Q: What chemical problem does the site on this DivIVA domain-containing protein from Nocardioides faecalis pose?

A: Its helices and loops mix charged side chains with greasy ones and exposed backbone. A binder has to cover the nonpolar parts while replacing the water that the polar groups give up.

Q: Here is the target: MPMSHAVSEMIQSARFTPVRFRHGYDMGEVDDLLDRVSREAAQGGAVRPLIEGRRFTQVRFREGYEMAEVDDLLARVVELADS
And here is the starting antibody Fv: VH: QVQLVQSGAEVKKPGSSVKVSCKASGGIFSYLNISWVRQAPGQGLEWMGWINQLFDKTNYAQKFQGRVIITADESSNTAYMELNSLKSEDTAVYYCAKPVNLPGTDSSGRRGGGLGIWGQGTMVTVSS VL: DIVLTQTPLSLPVSLGDQASISCRSSQSLLYSNGKTYLHWYLQKPGQSPKLLIYKVSNRLSGVPDRFSGSGSGTDFTLKISRVEAEDLGVYFCSQEGYGGRSTFGAGTKLELK

Backbone model:
Amino acid sequence: MPMSHAVSEMIQSARFTPVRFRHGYDMGEVDDLLDRVSREAAQGGAVRPLIEGRRFTQVRFREGYEMAEVDDLLARVVELADS
Amino acid sequence: QVQLVQSGAEVKKPGSSVKVSCKASGGIFSYLNISWVRQAPGQGLEWMGWINQLFDKTNYAQKFQGRVIITADESSNTAYMELNSLKSEDTAVYYCAKPVNLPGTDSSGRRGGGLGIWGQGTMVTVSS
Amino acid sequence: DIVLTQTPLSLPVSLGDQASISCRSSQSLLYSNGKTYLHWYLQKPGQSPKLLIYKVSNRLSGVPDRFSGSGSGTDFTLKISRVEAEDLGVYFCSQEGYGGRSTFGAGTKLELK
Repeated sequence: MPMSHAVSEMIQSARFTPVRFRHGYDMGEVDDLLDRVSREAAQGGAVRPLIEGRRFTQVRFREGYEMAEVDDLLARVVELADS
Repeated sequence: QVQLVQSGAEVKKPGSSVKVSCKASGGIFSYLNISWVRQAPGQGLEWMGWINQLFDKTNYAQKFQGRVIITADESSNTAYMELNSLKSEDTAVYYCAKPVNLPGTDSSGRRGGGLGIWGQGTMVTVSS
Repeated sequence: DIVLTQTPLSLPVSLGDQASISCRSSQSLLYSNGKTYLHWYLQKPGQSPKLLIYKVSNRLSGVPDRFSGSGSGTDFTLKISRVEAEDLGVYFCSQEGYGGRSTFGAGTKLELK
């Protein structure tokens, strides 16, 4: 099974918990990064440079994604892509 | 394409428990988010909760908190919904379902895109 | 929890009629990413629910273009431009909200006069 297919399936299957009244990551920024990562993986490119050092705007008074879940997914995507 | 096949109908006494299974095929099971929805005879749909396997989390509707347990077994590609302390009003068809996986980069799949794949339903009858 | 109120609860029609079903939310469904997670399902007798429209207005593949969804904030509408026999059944709206919790409207039964 192609590496790009497994990365794409993991990204497309992710369902982050929305959070409010505690810090979460900006949903648009997370979604945009994951779209870029999915495209890069499909082209056989390296995904680690897109993810490494990446910072998201944190939000509290509007819906954001659970930060631990986003961080966990990104780490797993890099691990899967590097394998 | 993912398919969800549920266990057969059950008849239960009040005060007992039921555990409904939902076997998944056609996908990577450890990636699936599985929701449980029930429908009493002649009534509407009622969301019970979900299991998010990627992040090893569950979330339950407040009405069922403390009575419902949703689990998954990766070795058998099967999710389970257990409902305890059954009452006659728990008589319903119980469905498992998963969100759509949309082609491309549509962000709806990362937040919720509607339940696109449904099991066939499991009738649970609670009667004394 | 967010309450979804559907009107009407029963909608008698003749084949070929236009049908319009309302779903009103107890609070705004507009999220900070500009998206709204309001979905429409059809359940035919003896069948599991089937997703028709996701995120207000997006038809799932295979859903005829006579189905259209619209709305924003708290008010949403499903329209069927020319009702056909296979469209009969119960329509539900649903939403996914805070904490990942979902709720459904009570349903609207589309039935022949």
How should I read the mutants?

A: All structures and outcomes here are computed predictions, not measurements. Numbering is sequential along each chain. Binder residues are marked heavy or light, and unmarked ones belong to the target. Each mutant is compared with the parent sequence, the best design so far.

Q: True or false: with heavy p.Phe55Ile + p.Gly112Ala, the binder no longer binds as well as the parent sequence.

A: True, predicted binding is far worse, with no reliable bound arrangement. Heavy Phe55 in CDR-H2 rests against Phe16, Glu69 and Leu73, while heavy Gly112 in CDR-H3 only grazes Arg15. Losing the ring or crowding the loop could be responsible; this pair cannot separate the two.

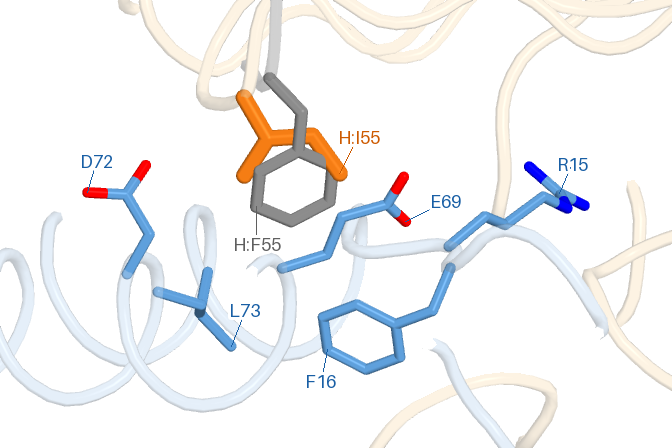
Heavy p.Phe55Ile near Phe16, Glu69 and Leu73, with the old side chain gray, the new one orange and target residues blue. Only one of the repeated predictions is pictured each time, with dashes for its possible hydrogen bonds; a bond that most other predictions lack is treated as absent in the text.

Q: Is light p.Ser32Leu worth it?

A: Not for binding; no change is expected. The CDR-L1 serine lies against Arg62 and hydrogen-bonds to the Glu63 backbone. Leucine keeps only the Arg62 contact, and light Asn33 leaves Met27, apparently at little net cost.

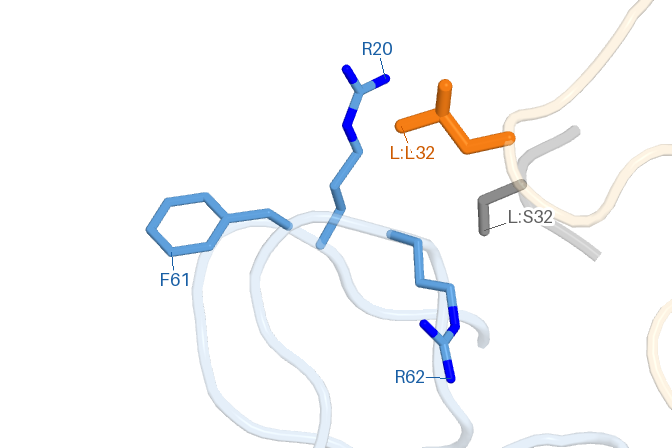
Light p.Ser32Leu beside Arg20, Phe61 and Arg62.

Q: Does heavy p.Asn101Leu cost us anything?

A: Yes, a great deal of predicted binding, and no dependable complex emerges. This CDR-H3 asparagine sits against Gln12 and hydrogen-bonds to Ser13. Leucine is similar in size but has no amide, suggesting that the spot needs a polar partner.

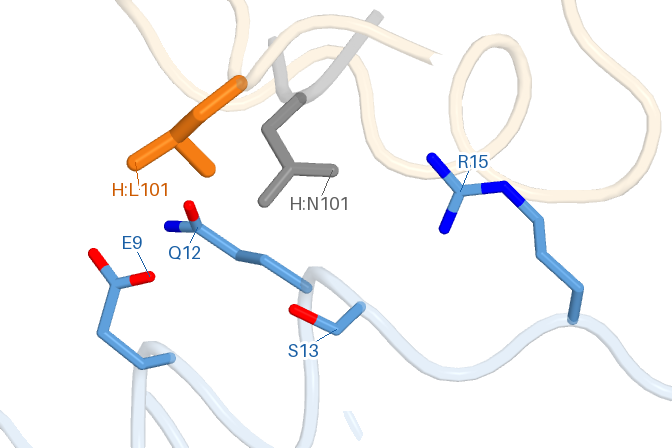
Heavy p.Asn101Leu among Glu9, Gln12, Ser13 and Arg15.

Q: Verdict on light p.Gly99Ile?

A: Neutral, by prediction. The CDR-L3 glycine skims Thr17 and Pro18, and isoleucine extends that faint contact to Arg15 and Phe16 without settling against any of them. Heavy-chain contacts reshuffle, with gains and losses that seem to cancel.

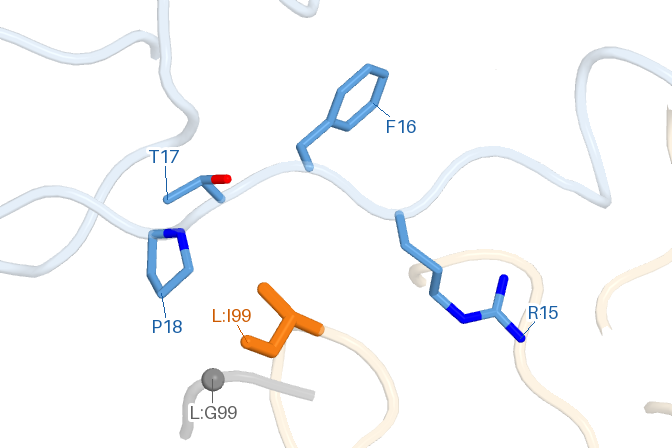
Light p.Gly99Ile alongside Arg15, Phe16, Thr17 and Pro18.

Q: If we introduce heavy p.Leu54Ala + light p.Gly100Pro, should we expect an improvement?

A: No, expect a decline. Heavy Leu54 in CDR-H2 covers Ser13 and Ala14, and its backbone hydrogen-bonds to Arg76; alanine merely brushes Asp72 and Arg76. Heavy Ile28 and heavy Tyr31 also leave Glu9. Light position 100 has no lasting target contact either way. Lost packing is a plausible cause, though proline could also distort CDR-L3.

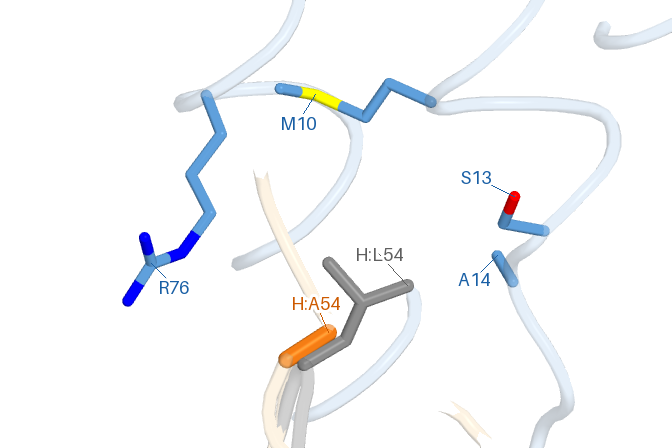
Heavy p.Leu54Ala near Met10, Ser13, Ala14 and Arg76.

Q: Would heavy p.Phe55Lys bind better or worse than the parent sequence?

A: Far worse in the prediction, which finds no convincing placement. Lysine might pair with Glu69, but heavy Lys57 already does. The mutation probably takes a useful nonpolar ring away from Phe16 and Leu73 and puts a charge in its place.

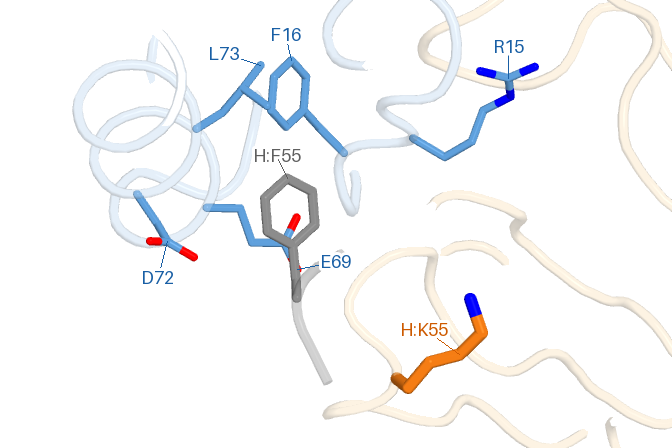
Heavy p.Phe55Lys near Phe16, Glu69, Asp72 and Leu73.

Q: True or false: heavy p.Phe55Arg binds less well than the parent sequence.

A: True, and the predicted loss is large, again without a trustworthy complex. Arginine has a flat end, but a charged one. Together with the lysine result, this suggests that the patch around Leu73 prefers a neutral ring despite the acids nearby.

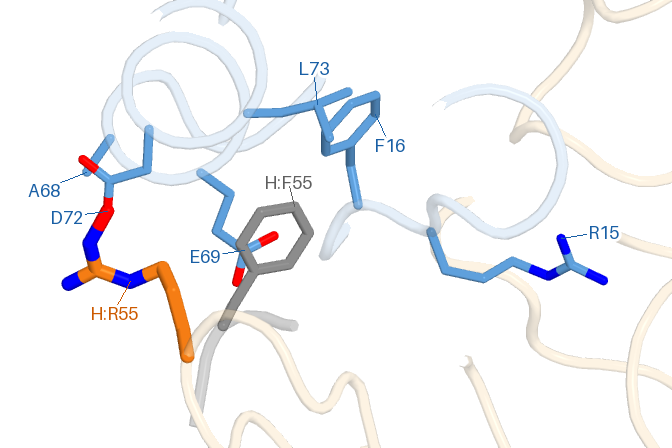
Heavy p.Phe55Arg near Phe16, Glu69, Asp72 and Leu73.

Q: How about heavy p.Leu54Trp? Worth it?

A: Probably not; binding is predicted to fall sharply, with no settled way of docking. Leucine fits against Ser13 and Ala14 with its backbone held by Arg76. The much larger indole may simply lack room there.

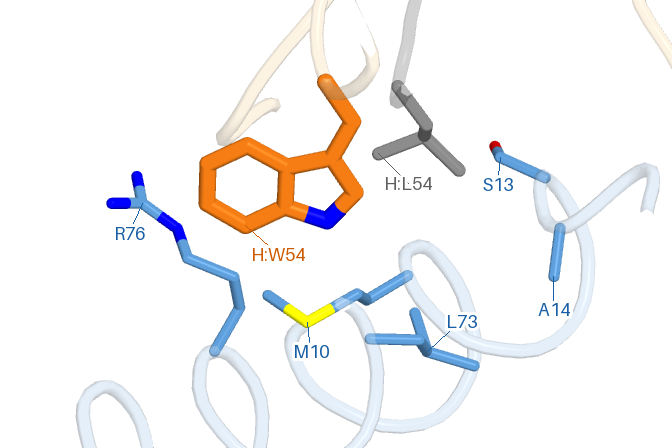
Heavy p.Leu54Trp among Met10, Ser13, Ala14, Leu73 and Arg76.

Q: Does heavy p.Asn52Leu cost us any binding?

A: No, it gains predicted binding and becomes the parent sequence. This CDR-H2 position trades a hydrogen bond to the Arg15 backbone for packing against Ser13, and the antibody shifts on the target. Heavy Tyr31 reaches Ala6, and both it and heavy Asn33 gain hydrogen bonds with Ser13. Heavy Leu54 leaves Ser13 and Ala14, and heavy Ile28 leaves Glu9. The benefit may come from the new seating as much as from leucine's own contact.

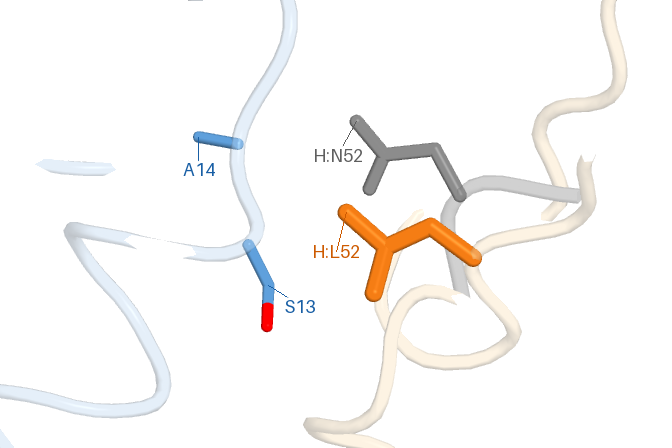
Heavy p.Asn52Leu beside Ser13 and Ala14.

Q: Verdict on heavy p.Gly104Glu?

A: Beneficial in the model, so it joins the parent sequence. The CDR-H3 glycine hardly reaches Ser38 and Arg39, whereas glutamate hydrogen-bonds to Ser38 and lies against Ala42. Heavy Asn101 and heavy Arg110 gain packing on Gln12, and the latter's backbone bonds to Asp35. The longer side chain seems to bridge a gap and may steady the loop.

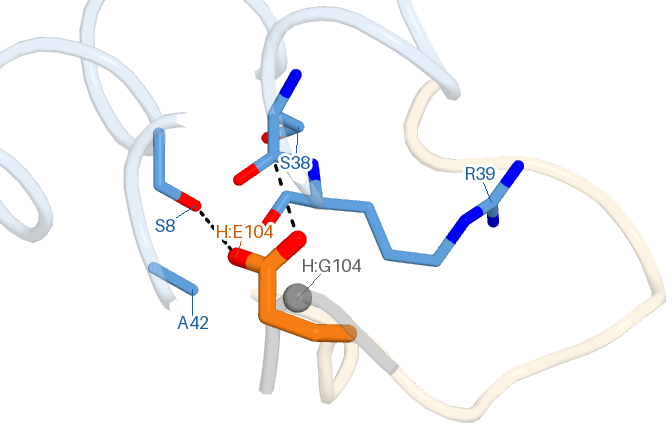
Heavy p.Gly104Glu near Ser8, Ser38, Arg39 and Ala42.

Q: If we introduce heavy p.Glu104Gln + light p.Gly100Asp, should the binder improve?

A: No, expect a steep decline. Glutamine still touches Ser38 and Ala42, but its hydrogen bond goes to Ser8. The light-chain aspartate grazes Pro18 where glycine grazed Arg15, and heavy Asn33 loses its hold on Ser13. These changes do not clearly explain so large a drop, and neither mutation can be singled out.

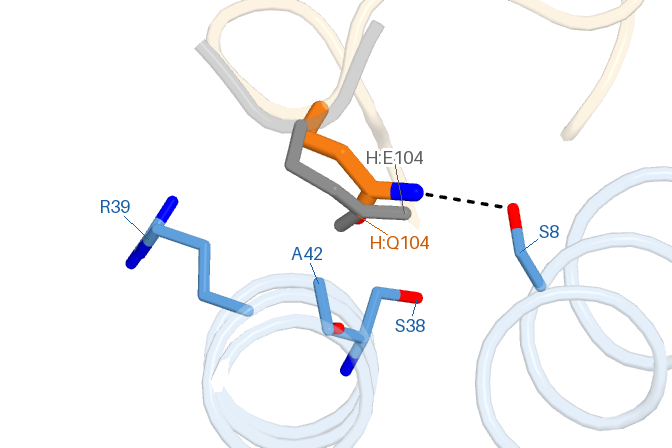
Heavy p.Glu104Gln near Ser8, Ser38, Arg39 and Ala42.

Q: Would heavy p.Tyr31Leu + light p.Tyr98Leu bind better or worse than the parent sequence?

A: Better, as predicted, and both are carried forward. In CDR-H1, heavy Leu31 keeps Ala6, Glu9 and the backbone hydrogen bond to Ser13, but gives up Met10. In CDR-L3, light Leu98 keeps Pro18 and Glu63 but gives up Met27. Smaller side chains might fit more easily, but lost contacts alone do not explain the gain, and the credit belongs to the pair.

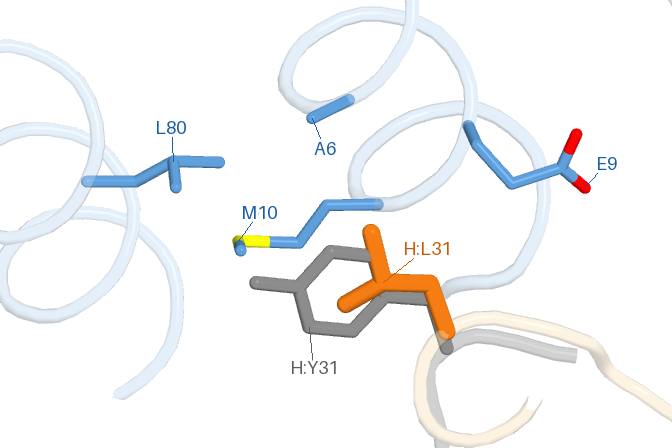
Heavy p.Tyr31Leu near Ala6, Glu9, Met10 and Leu80.

Q: True or false: with heavy p.Ile28Thr, the binder falls behind the parent sequence.

A: False; it is predicted to bind about as well, and the parent sequence stands. The CDR-H1 isoleucine touches Met1 and Ala6, while the smaller, more polar threonine keeps only Met1. The Ala6 contact from this position seems to matter little.

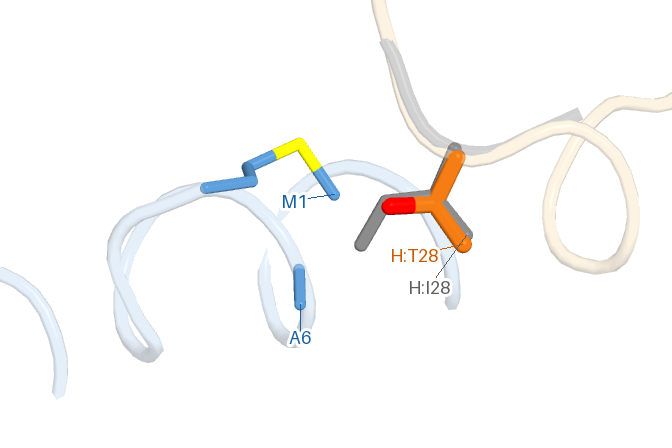
Heavy p.Ile28Thr beside Met1 and Ala6.

Q: Is light p.Ser32Ala worth making?

A: Not for binding; no change is expected. Without the hydroxyl, the bond to the Glu63 backbone goes, and alanine only skims Met27, Arg62 and Glu63. That bond may be worth little more than the one Glu63 can make with water.

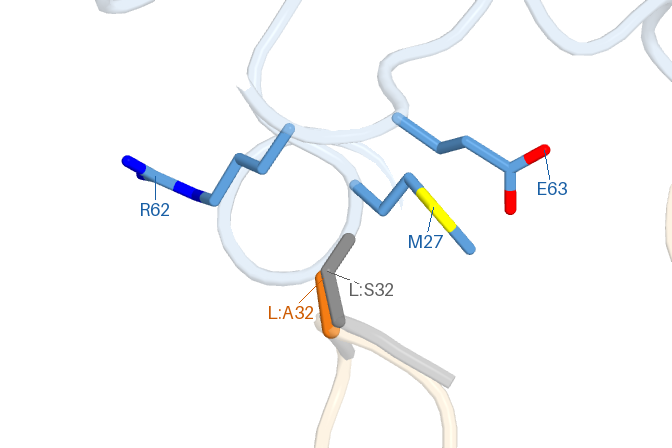
Light p.Ser32Ala near Met27, Arg62 and Glu63.

Q: Does light p.Ser32Thr cost us anything?

A: No cost; predicted binding holds, and the parent sequence is unchanged. Threonine preserves the Arg62 contact and the Glu63 hydrogen bond, and adds packing against Met27. With leucine and alanine also neutral, this looks like a tolerant position.

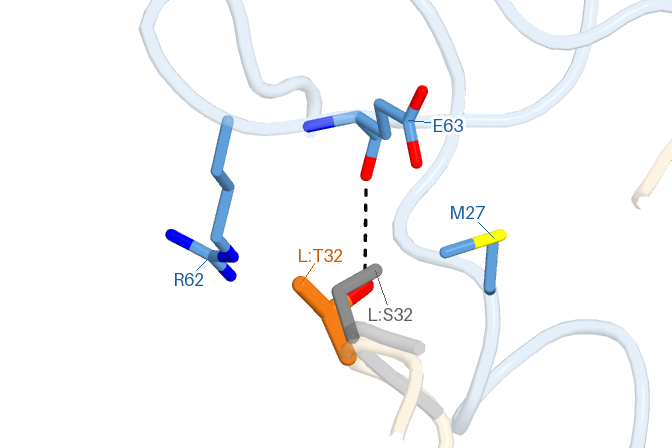
Light p.Ser32Thr near Met27, Arg62 and Glu63.

Q: Which design comes out best overall?

A: The one carrying heavy p.Tyr31Leu + p.Asn52Leu + p.Gly104Glu and light p.Tyr98Leu. It is predicted to bind far better than the start, with a confidently modelled interface.
Its sequence is: VH: QVQLVQSGAEVKKPGSSVKVSCKASGGIFSLLNISWVRQAPGQGLEWMGWILQLFDKTNYAQKFQGRVIITADESSNTAYMELNSLKSEDTAVYYCAKPVNLPETDSSGRRGGGLGIWGQGTMVTVSS VL: DIVLTQTPLSLPVSLGDQASISCRSSQSLLYSNGKTYLHWYLQKPGQSPKLLIYKVSNRLSGVPDRFSGSGSGTDFTLKISRVEAEDLGVYFCSQEGLGGRSTFGAGTKLELK

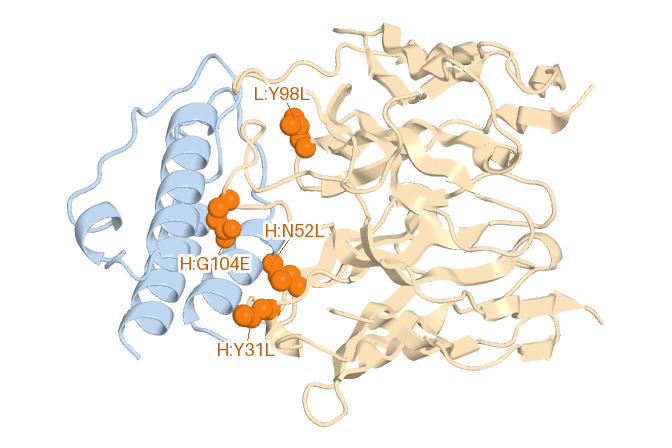
The whole final complex, with the target pale blue, the binder pale orange and side chains that differ from the start as orange spheres.

Q: So what does this target want from a binder?

A: The predictions favor a nonpolar CDR-H2: leucine at heavy 52 against Ser13, leucine at heavy 54 against Met10 and Arg76, and phenylalanine at heavy 55 against Asp72, Leu73 and Arg76. In CDR-H3 they favor polar side chains, with heavy Asn101 bonding to Glu9 and lying on Gln12, and heavy Glu104 reaching Ala42. Leucines at heavy 31 and light 98 are favored as a pair.

Salt bridges complete the modelled interface, though none is probed directly: heavy Lys57 with Glu69, heavy Lys98 with Glu9, heavy Arg111 with Asp31, and light Glu96 with Arg15. Heavy 28, light 32 and light 99 accept the substitutions tried without predicted gain.

The predictions argue against a positive charge at heavy 55, tryptophan at heavy 54 and leucine at heavy 101. They also disfavor the pairs heavy p.Phe55Ile + p.Gly112Ala, heavy p.Leu54Ala + light p.Gly100Pro, and heavy p.Glu104Gln + light p.Gly100Asp, without showing which member is responsible.